Substitutions in a nanobody against an ArsR-type protein

The starting design was a nanobody (VHH) modelled against an HTH arsR-type domain-containing protein from Verrucomicrobiota, with all three CDR loops and part of the framework touching the target. Every structure and binding outcome described here was computed, and none was measured.

Target sequence: MPKIDCLPAMKALAEENRLRLMRLLLSGERSVNDLADATGMSQYNVSKHLRVLREAGLLTQEKQGQQRLYAIAPALAEHLADNASVLDLGCCQFDFKKLVS

Starting nanobody: EVQLVESGGGLVQPGGSLRLSCVGSGRISFRLGAGWYRQAPGQEPEFLARIHFTDTITYADSVKGRFTISRDLAKSTVYLQMDYLKPEDTAVYYCNAPISGTNEYAWGQGTQVTVSS

Predicted structure:
């Protein structure tokens, strides 16, 4: 499963808060607490959004001590590394550089 | 075949330095990132440092200012420079990296570092 399926990814990315979370995770792995602090969302809502993104194959998680850290999935990372933060799903393109502000 | 091989470990006095190397082959792509971990006898594995695919670097607090991660993509090698070594740095050191074309990570076999008078 090295490729990211277009439709599940589009559904996961079609929500403003999930796009904000993705942008933050492009700079490195983050805990739920870090993401909640950075976005102003509750930890519960952040966790719900992260689950949607992870189930779509966009994120992985790793336990580090008492925290779970979320990161861009390796398959997505490989694609983004080749395209300077643009995700090309074949059917559409997401430009993560434009998710700020 | 996918392999990560650590080297550069050994016996060193407190205050000394070592440089660990992690050579990747097969479908290892250090441009996608790489990390270093260690495990001392009777302890949980500990994250030390990671280079992300965006070139952002993360260090564990226990090693900030003493350890430096770097990579040389042309040589398919990731390094961990360890300075000001202490007896509590004694452990087996492991690297890991993503396997290109998958969502899986490969791990090396480890290299022993012993810091002792």
């Amino acid at each position: 499963m090295p490729k990211i399926d277009c439709l599940p990814a589009m559904k996961a990315l079609a929500e403003e808060n999930r796009l904000r979370l993705m942008r933050l995770l492009l700079s490195g792995e983050r805990s739920v607490n870090d993401l909640a602090d950075a976005t102003g969302m509750s930890q519960y809502n952040v966790s719900k959004h992260l689950r949607v993104l992870r189930e779509a194959g966009l994120l992985t998680q790793e336990k580090q001590g008492q925290q779970r850290l979320y990161a861009i999935a390796p398959a997505l990372a490989e694609h983004l590394a080749d395209n300077a933060s643009v995700l090309d799903l074949g059917c559409c393109q997401f430009d993560f550089k434009k998710l700020v502000s | 075949e996918v392999q990560l091989v650590e080297s550069g470990g050994g016996l060193v006095q407190p205050g000394g330095s070592l440089r660990l190397s992690c050579v990747g082959s097969g479908r290892i792509s250090f441009r996608l990132g790489a990390g270093w971990y260690r495990q001392a006898p009777g302890q949980e594995p500990e994250f030390l440092a990671r280079i992300h695919f965006t070139d952002t670097i993360t260090y564990a607090d226990s090693v900030k200012g003493r350890f430096t991660i770097s990579r040389d993509l042309a040589k398919s090698t990731v390094y961990l420079q360890m300075d000001y070594l202490k007896p509590e740095d004694t452990a087996v050191y492991y690297c890991n990296a993503p396997i290109s074309g998958t969502n899986e990570y490969a791990w090396g076999q480890g290299t022993q570092v012993t810091v002792s008078s």

Residues are numbered sequentially along each chain, without an antibody scheme. In CDR1, R31 formed salt bridges with target E78 and D82, and L32 lay against E78. In CDR2, R50 paired with target E29 and E62, H52 and T56 met the target stretch from S27 to E29, and F53 rested on a hydrophobic patch of target I72, A77 and L80. In CDR3, S100 and G101 hydrogen-bonded to target E78, while N103 and Y105 covered target P74. Framework residues Y37 and F47 reached target E62 and Q64, respectively.

Trial 1, G101M, lowered predicted affinity relative to the start. The glycine backbone had hydrogen-bonded to target E78. With methionine there, the nanobody could not be placed reliably, perhaps because the loop as it then sat could not accommodate a side chain.

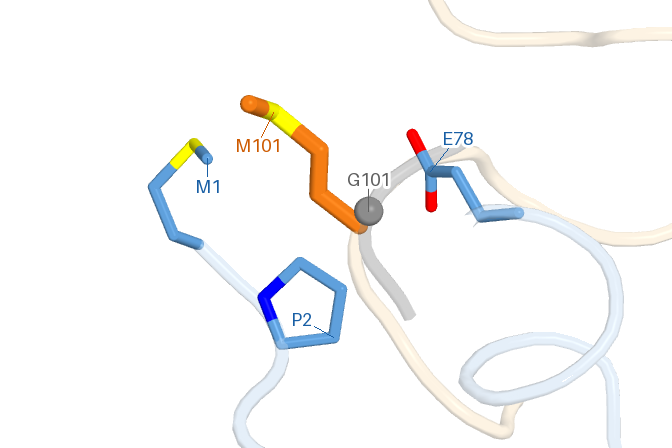
G101M near target M1, P2 and E78, with the old side chain gray, the new one orange and target residues blue. Here and below, any dashes link polar atoms that lie close in one sampled model; a bond that most other predictions lack is treated as absent in the text.

In trial 2, T102W gave lower predicted affinity than the start. The threonine had only grazed target P2, P74 and A75. Tryptophan may have been too bulky for that spot, though no dependable pose emerged to show it.

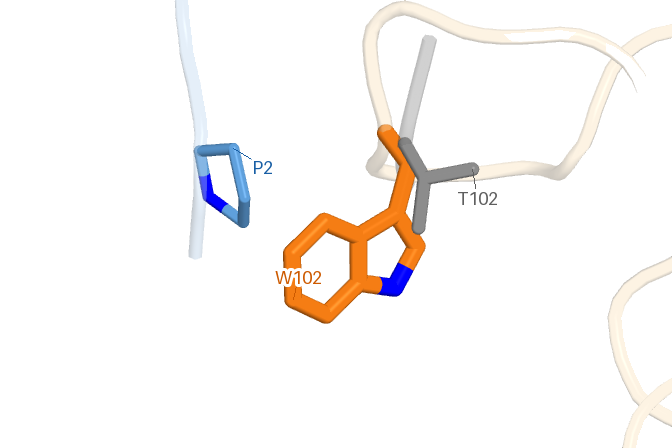
T102W beside target P2.

Trial 3 was L32S, and predicted affinity rose. Leucine had leaned on the charged target E78, whereas serine touched target P74 and hydrogen-bonded to its backbone. Elsewhere, binder R31, T58 and P98 gained contacts with target A81, E29 and P74, respectively, and binder T56 lost its bond to the target S27 backbone. A small polar residue seemed to let the interface settle differently. This became the best design so far.

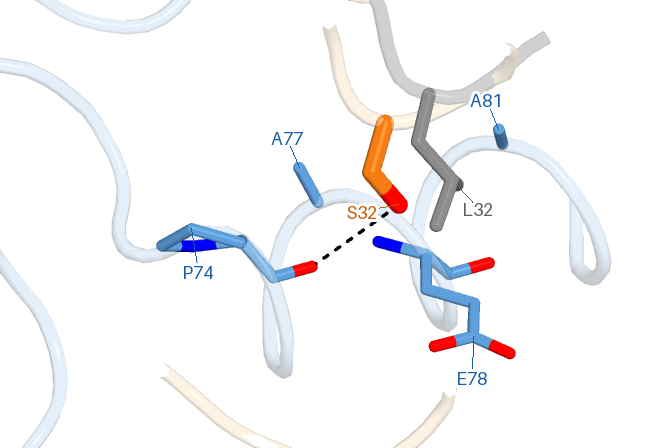
L32S with target P74, A77, E78 and A81.

With G101V in trial 4, predicted affinity fell below that of the L32S design. Glycine had still been making its backbone bond to target E78, and the valine variant had no trustworthy pose. Its branched side chain may have restricted the loop.

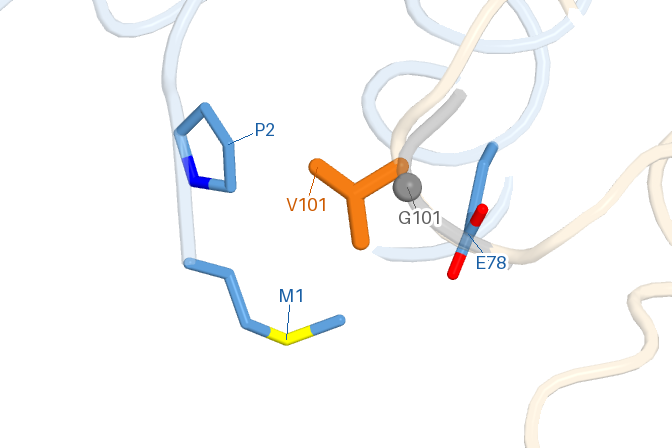
G101V near target M1, P2 and E78.

Trial 5, F53Y, left predicted affinity about the same. The ring stayed on target I72, A77 and L80, and the added hydroxyl bonded to the backbones of target L25 and I72. Binder S29 and T54 gained bonds to target E78 and S27, while binder S32 stopped packing against target P74. The extra bonds brought no net advantage, and the substitution was set aside.

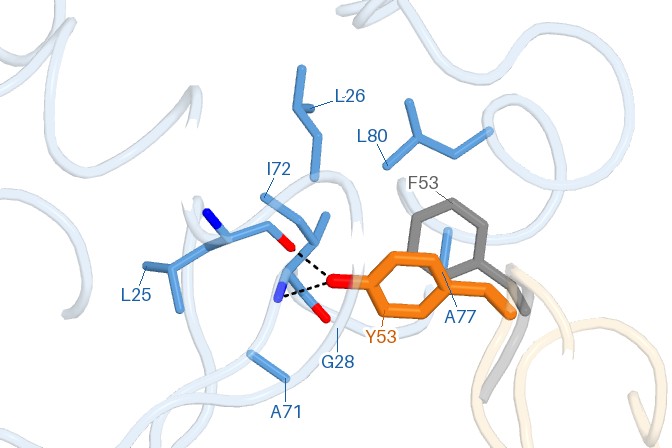
F53Y among target L25, I72, A77 and L80.

T58H, in trial 6, made little difference to predicted affinity. Threonine's hydrogen bond to target E29 gave way to histidine packing against target E29 and L69 and bonding to Q64. The trade appeared even, and threonine stayed.

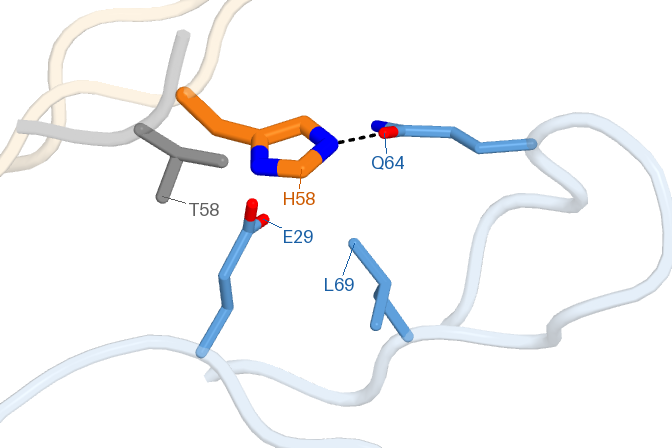
T58H with target E29, Q64 and L69.

Trial 7 introduced R50E, and predicted affinity was much lower. Arginine had formed salt bridges with target E29 and E62. The variant could not be placed with confidence, plausibly because a negative charge now faced two acidic side chains.

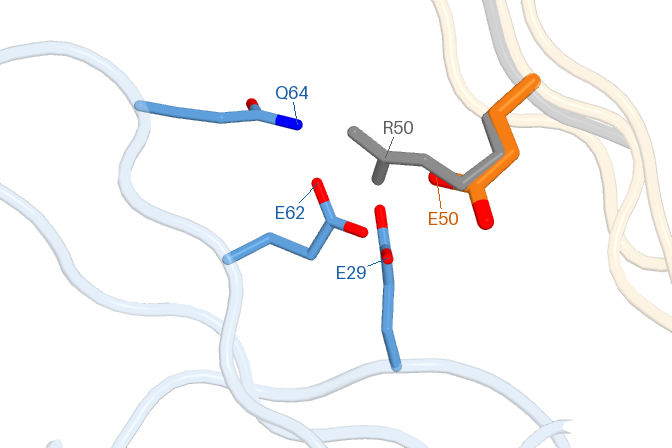
R50E laid onto the earlier design's pose, with target E29, E62 and Q64.

In trial 8, N103T sharply lowered predicted affinity. Asparagine had lain against target P74 and bonded to the backbone of A75. Threonine yielded no reliable complex, and its shorter, branched side chain may have been unable to reach that backbone.

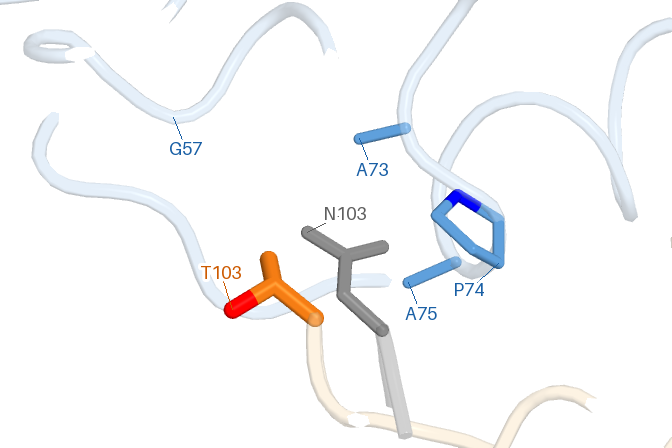
N103T near target G57, A73, P74 and A75.

For N103D in trial 9, predicted affinity was level with the best design so far. Aspartate kept both contacts with target P74 and A75, suggesting that shape and reach mattered more here than charge. Binder S29 gained a bond to target E78, and binder S32 lost its hold on P74. Asparagine was retained.

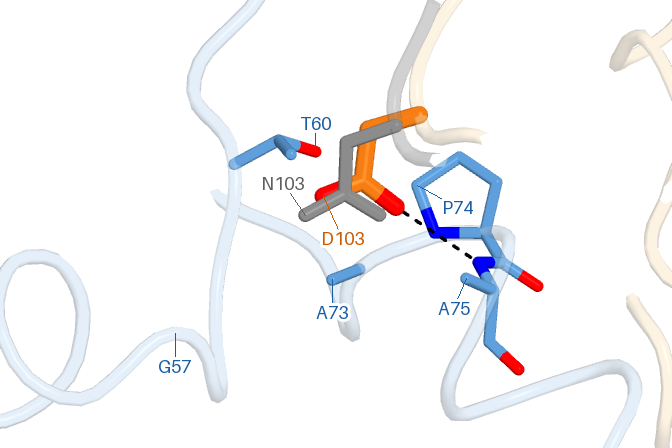
N103D near target G57, T60, P74 and A75.

Trial 10, S32N, reduced predicted affinity. Where serine had engaged target P74, asparagine packed against and bonded to target E78, and binder N103 also lost its packing on P74. Like the original leucine, the longer side chain seemed to favor E78 at the expense of the proline.

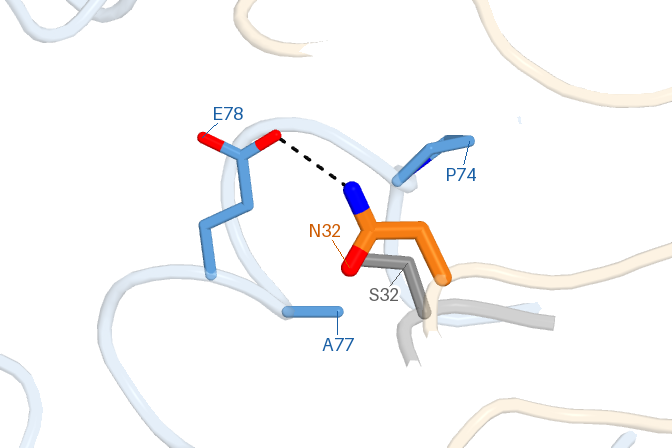
S32N with target P74, A77 and E78.

After S32T in trial 11, predicted affinity was essentially unchanged. Threonine gave up the bond to the target P74 backbone but packed against P74, A77 and E78, and binder R31 gained a bond to the target A81 backbone. These changes may have balanced out. Serine stayed.

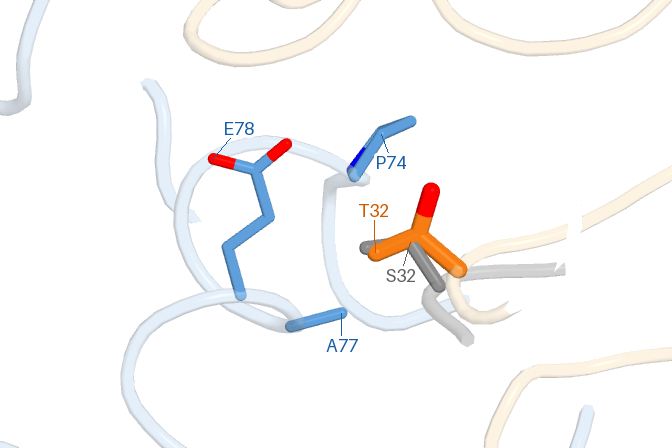
S32T with target P74, A77 and E78.

Trial 12 was R50Y, for which predicted affinity dropped steeply. Tyrosine could not replace the salt bridges to target E29 and E62, and no convincing pose was found. Since a neutral residue failed along with an acidic one, the positive charge probably mattered.

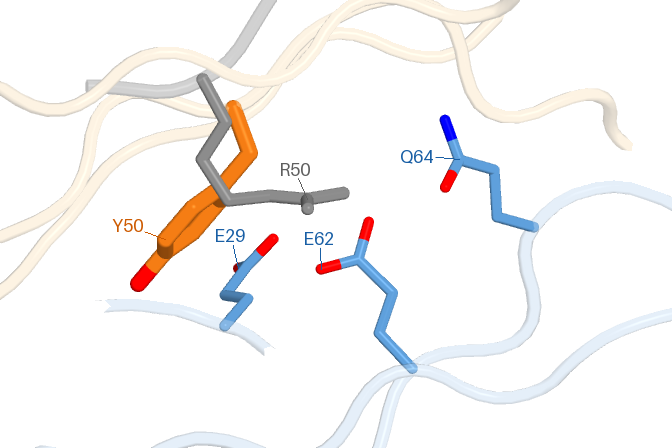
R50Y near target E29, E62 and Q64.

F53L, in trial 13, gave much lower predicted affinity. Phenylalanine had spanned target I72, A77 and L80, whereas leucine left the nanobody's placement uncertain. Hydrophobicity alone was apparently insufficient without a broad, flat ring.

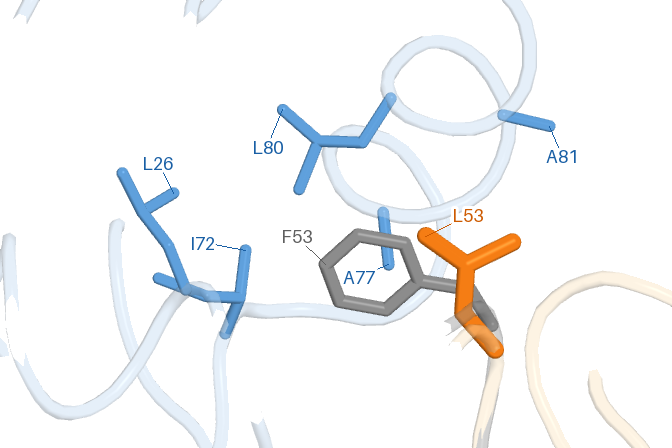
F53L among target L26, I72, A77 and L80.

In trial 14, H52Y raised predicted affinity. Histidine had rested on target E29, and tyrosine extended that contact to target A71, so the larger ring may have filled the surface better. Binder S29 bonded to target E78, and binder F47 and T54 gained packing on target E62 and G28. Binder R50 lost its salt bridge to E29, suggesting that E62 was its more important partner. The best design so far now carried L32S+H52Y.

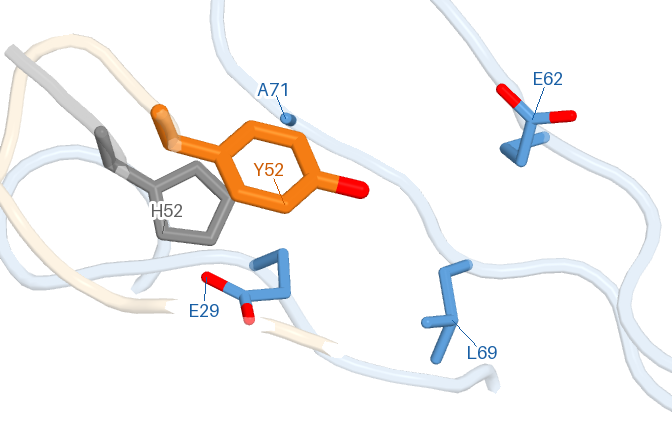
H52Y with target E29, E62, L69 and A71.

Trial 15 applied G101M to that design, and predicted affinity was higher. The backbone bond to target E78 survived, and the methionine side chain added packing against target M1 and E78. The contrast with trial 1 suggested that L32S+H52Y had seated the nanobody so that a flexible side chain could fit, although the contacts did not show how. G101M was carried forward.

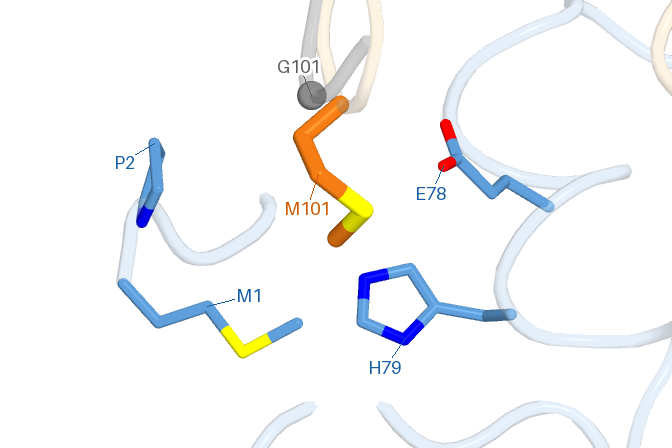
G101M near target M1, P2, E78 and H79.

With S32V in trial 16, predicted affinity was far lower. Valine packed against target P74, A77 and E78 but could not make serine's bond to the P74 backbone. Binder F47, Y52 and T56 lost contacts with target E62, Q64 and E29, respectively, although binder R31 and R50 regained salt bridges to target D82 and E29. Similarly shaped threonine had been tolerated without the P74 bond, so polarity may have mattered more than that one bond. Threonine had been tested in an earlier design, however, which weakened the comparison.

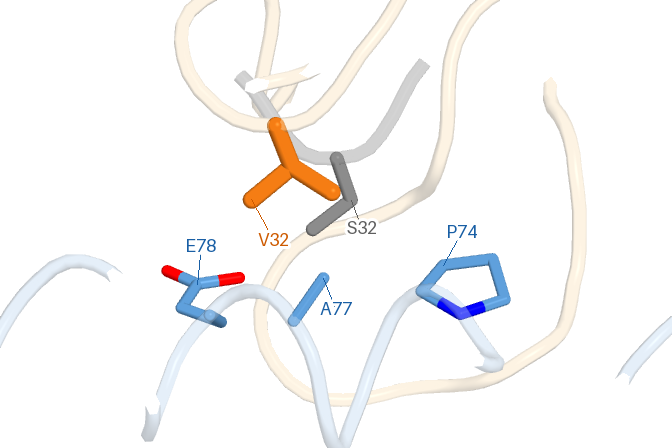
S32V with target P74, A77 and E78.

Trial 17, F53Y, increased predicted affinity and was kept. Phenylalanine had by then been touching only target I72 and A77. Tyrosine also reached target L80 and bonded to the backbones of L25 and I72. Binder S32 gained a bond to the target E78 backbone, binder Y37 packed against target E62, and binder M101 exchanged its backbone bond to E78 for one with the target K3 backbone. Tyrosine's own contacts matched those in trial 5, so its benefit probably depended on the substitutions adopted since.

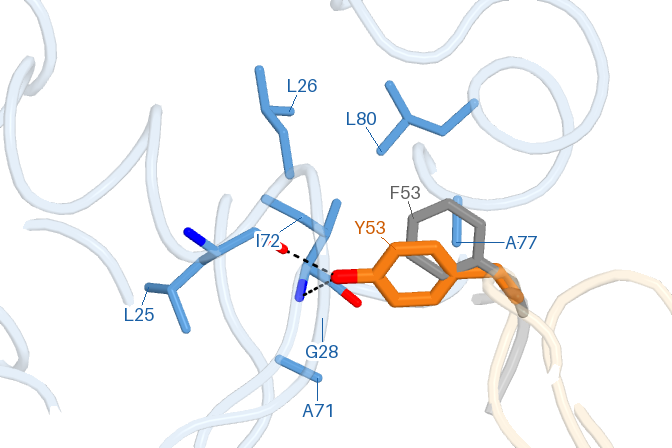
F53Y among target L25, I72, A77 and L80.

The best design overall was L32S+H52Y+F53Y+G101M, with a confidently modelled interface and much higher predicted affinity than the start.

Final nanobody: EVQLVESGGGLVQPGGSLRLSCVGSGRISFRSGAGWYRQAPGQEPEFLARIYYTDTITYADSVKGRFTISRDLAKSTVYLQMDYLKPEDTAVYYCNAPISMTNEYAWGQGTQVTVSS

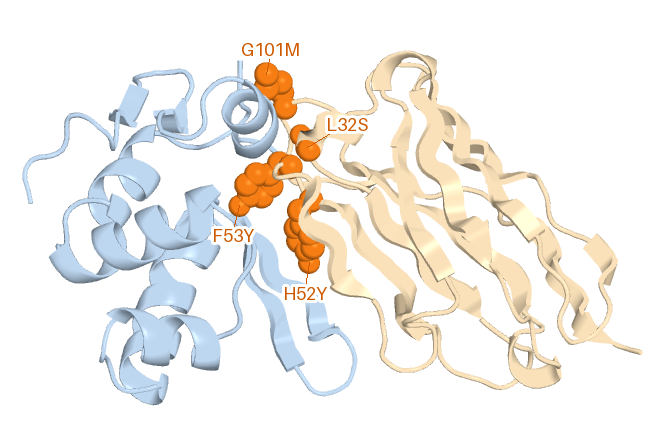
The whole final complex, with the target pale blue, the binder pale orange and side chains that differ from the start as orange spheres.

Against this target, the predictions favored an aromatic ring at binder position 53 over target I72, A77 and L80, ultimately a tyrosine that also bonded to nearby backbone. They favored arginine at 50 facing target E62, tyrosine at 52 across target E29 and A71, and a small hydroxyl-bearing residue at 32 beside target P74. Position 103 suited asparagine or aspartate, both of which reached the target A75 backbone. Methionine at 101 added contact with the target's N-terminus, but helped only in the design that already had S32 and Y52.

The predictions disfavored removing the positive charge at binder position 50, leucine at 53, threonine at 103, and leucine, asparagine or valine at 32. Valine at 101 and tryptophan at 102 also lowered predicted affinity where they were tried. Such verdicts could depend on the surrounding design, since G101M and F53Y became favorable only after other positions had changed.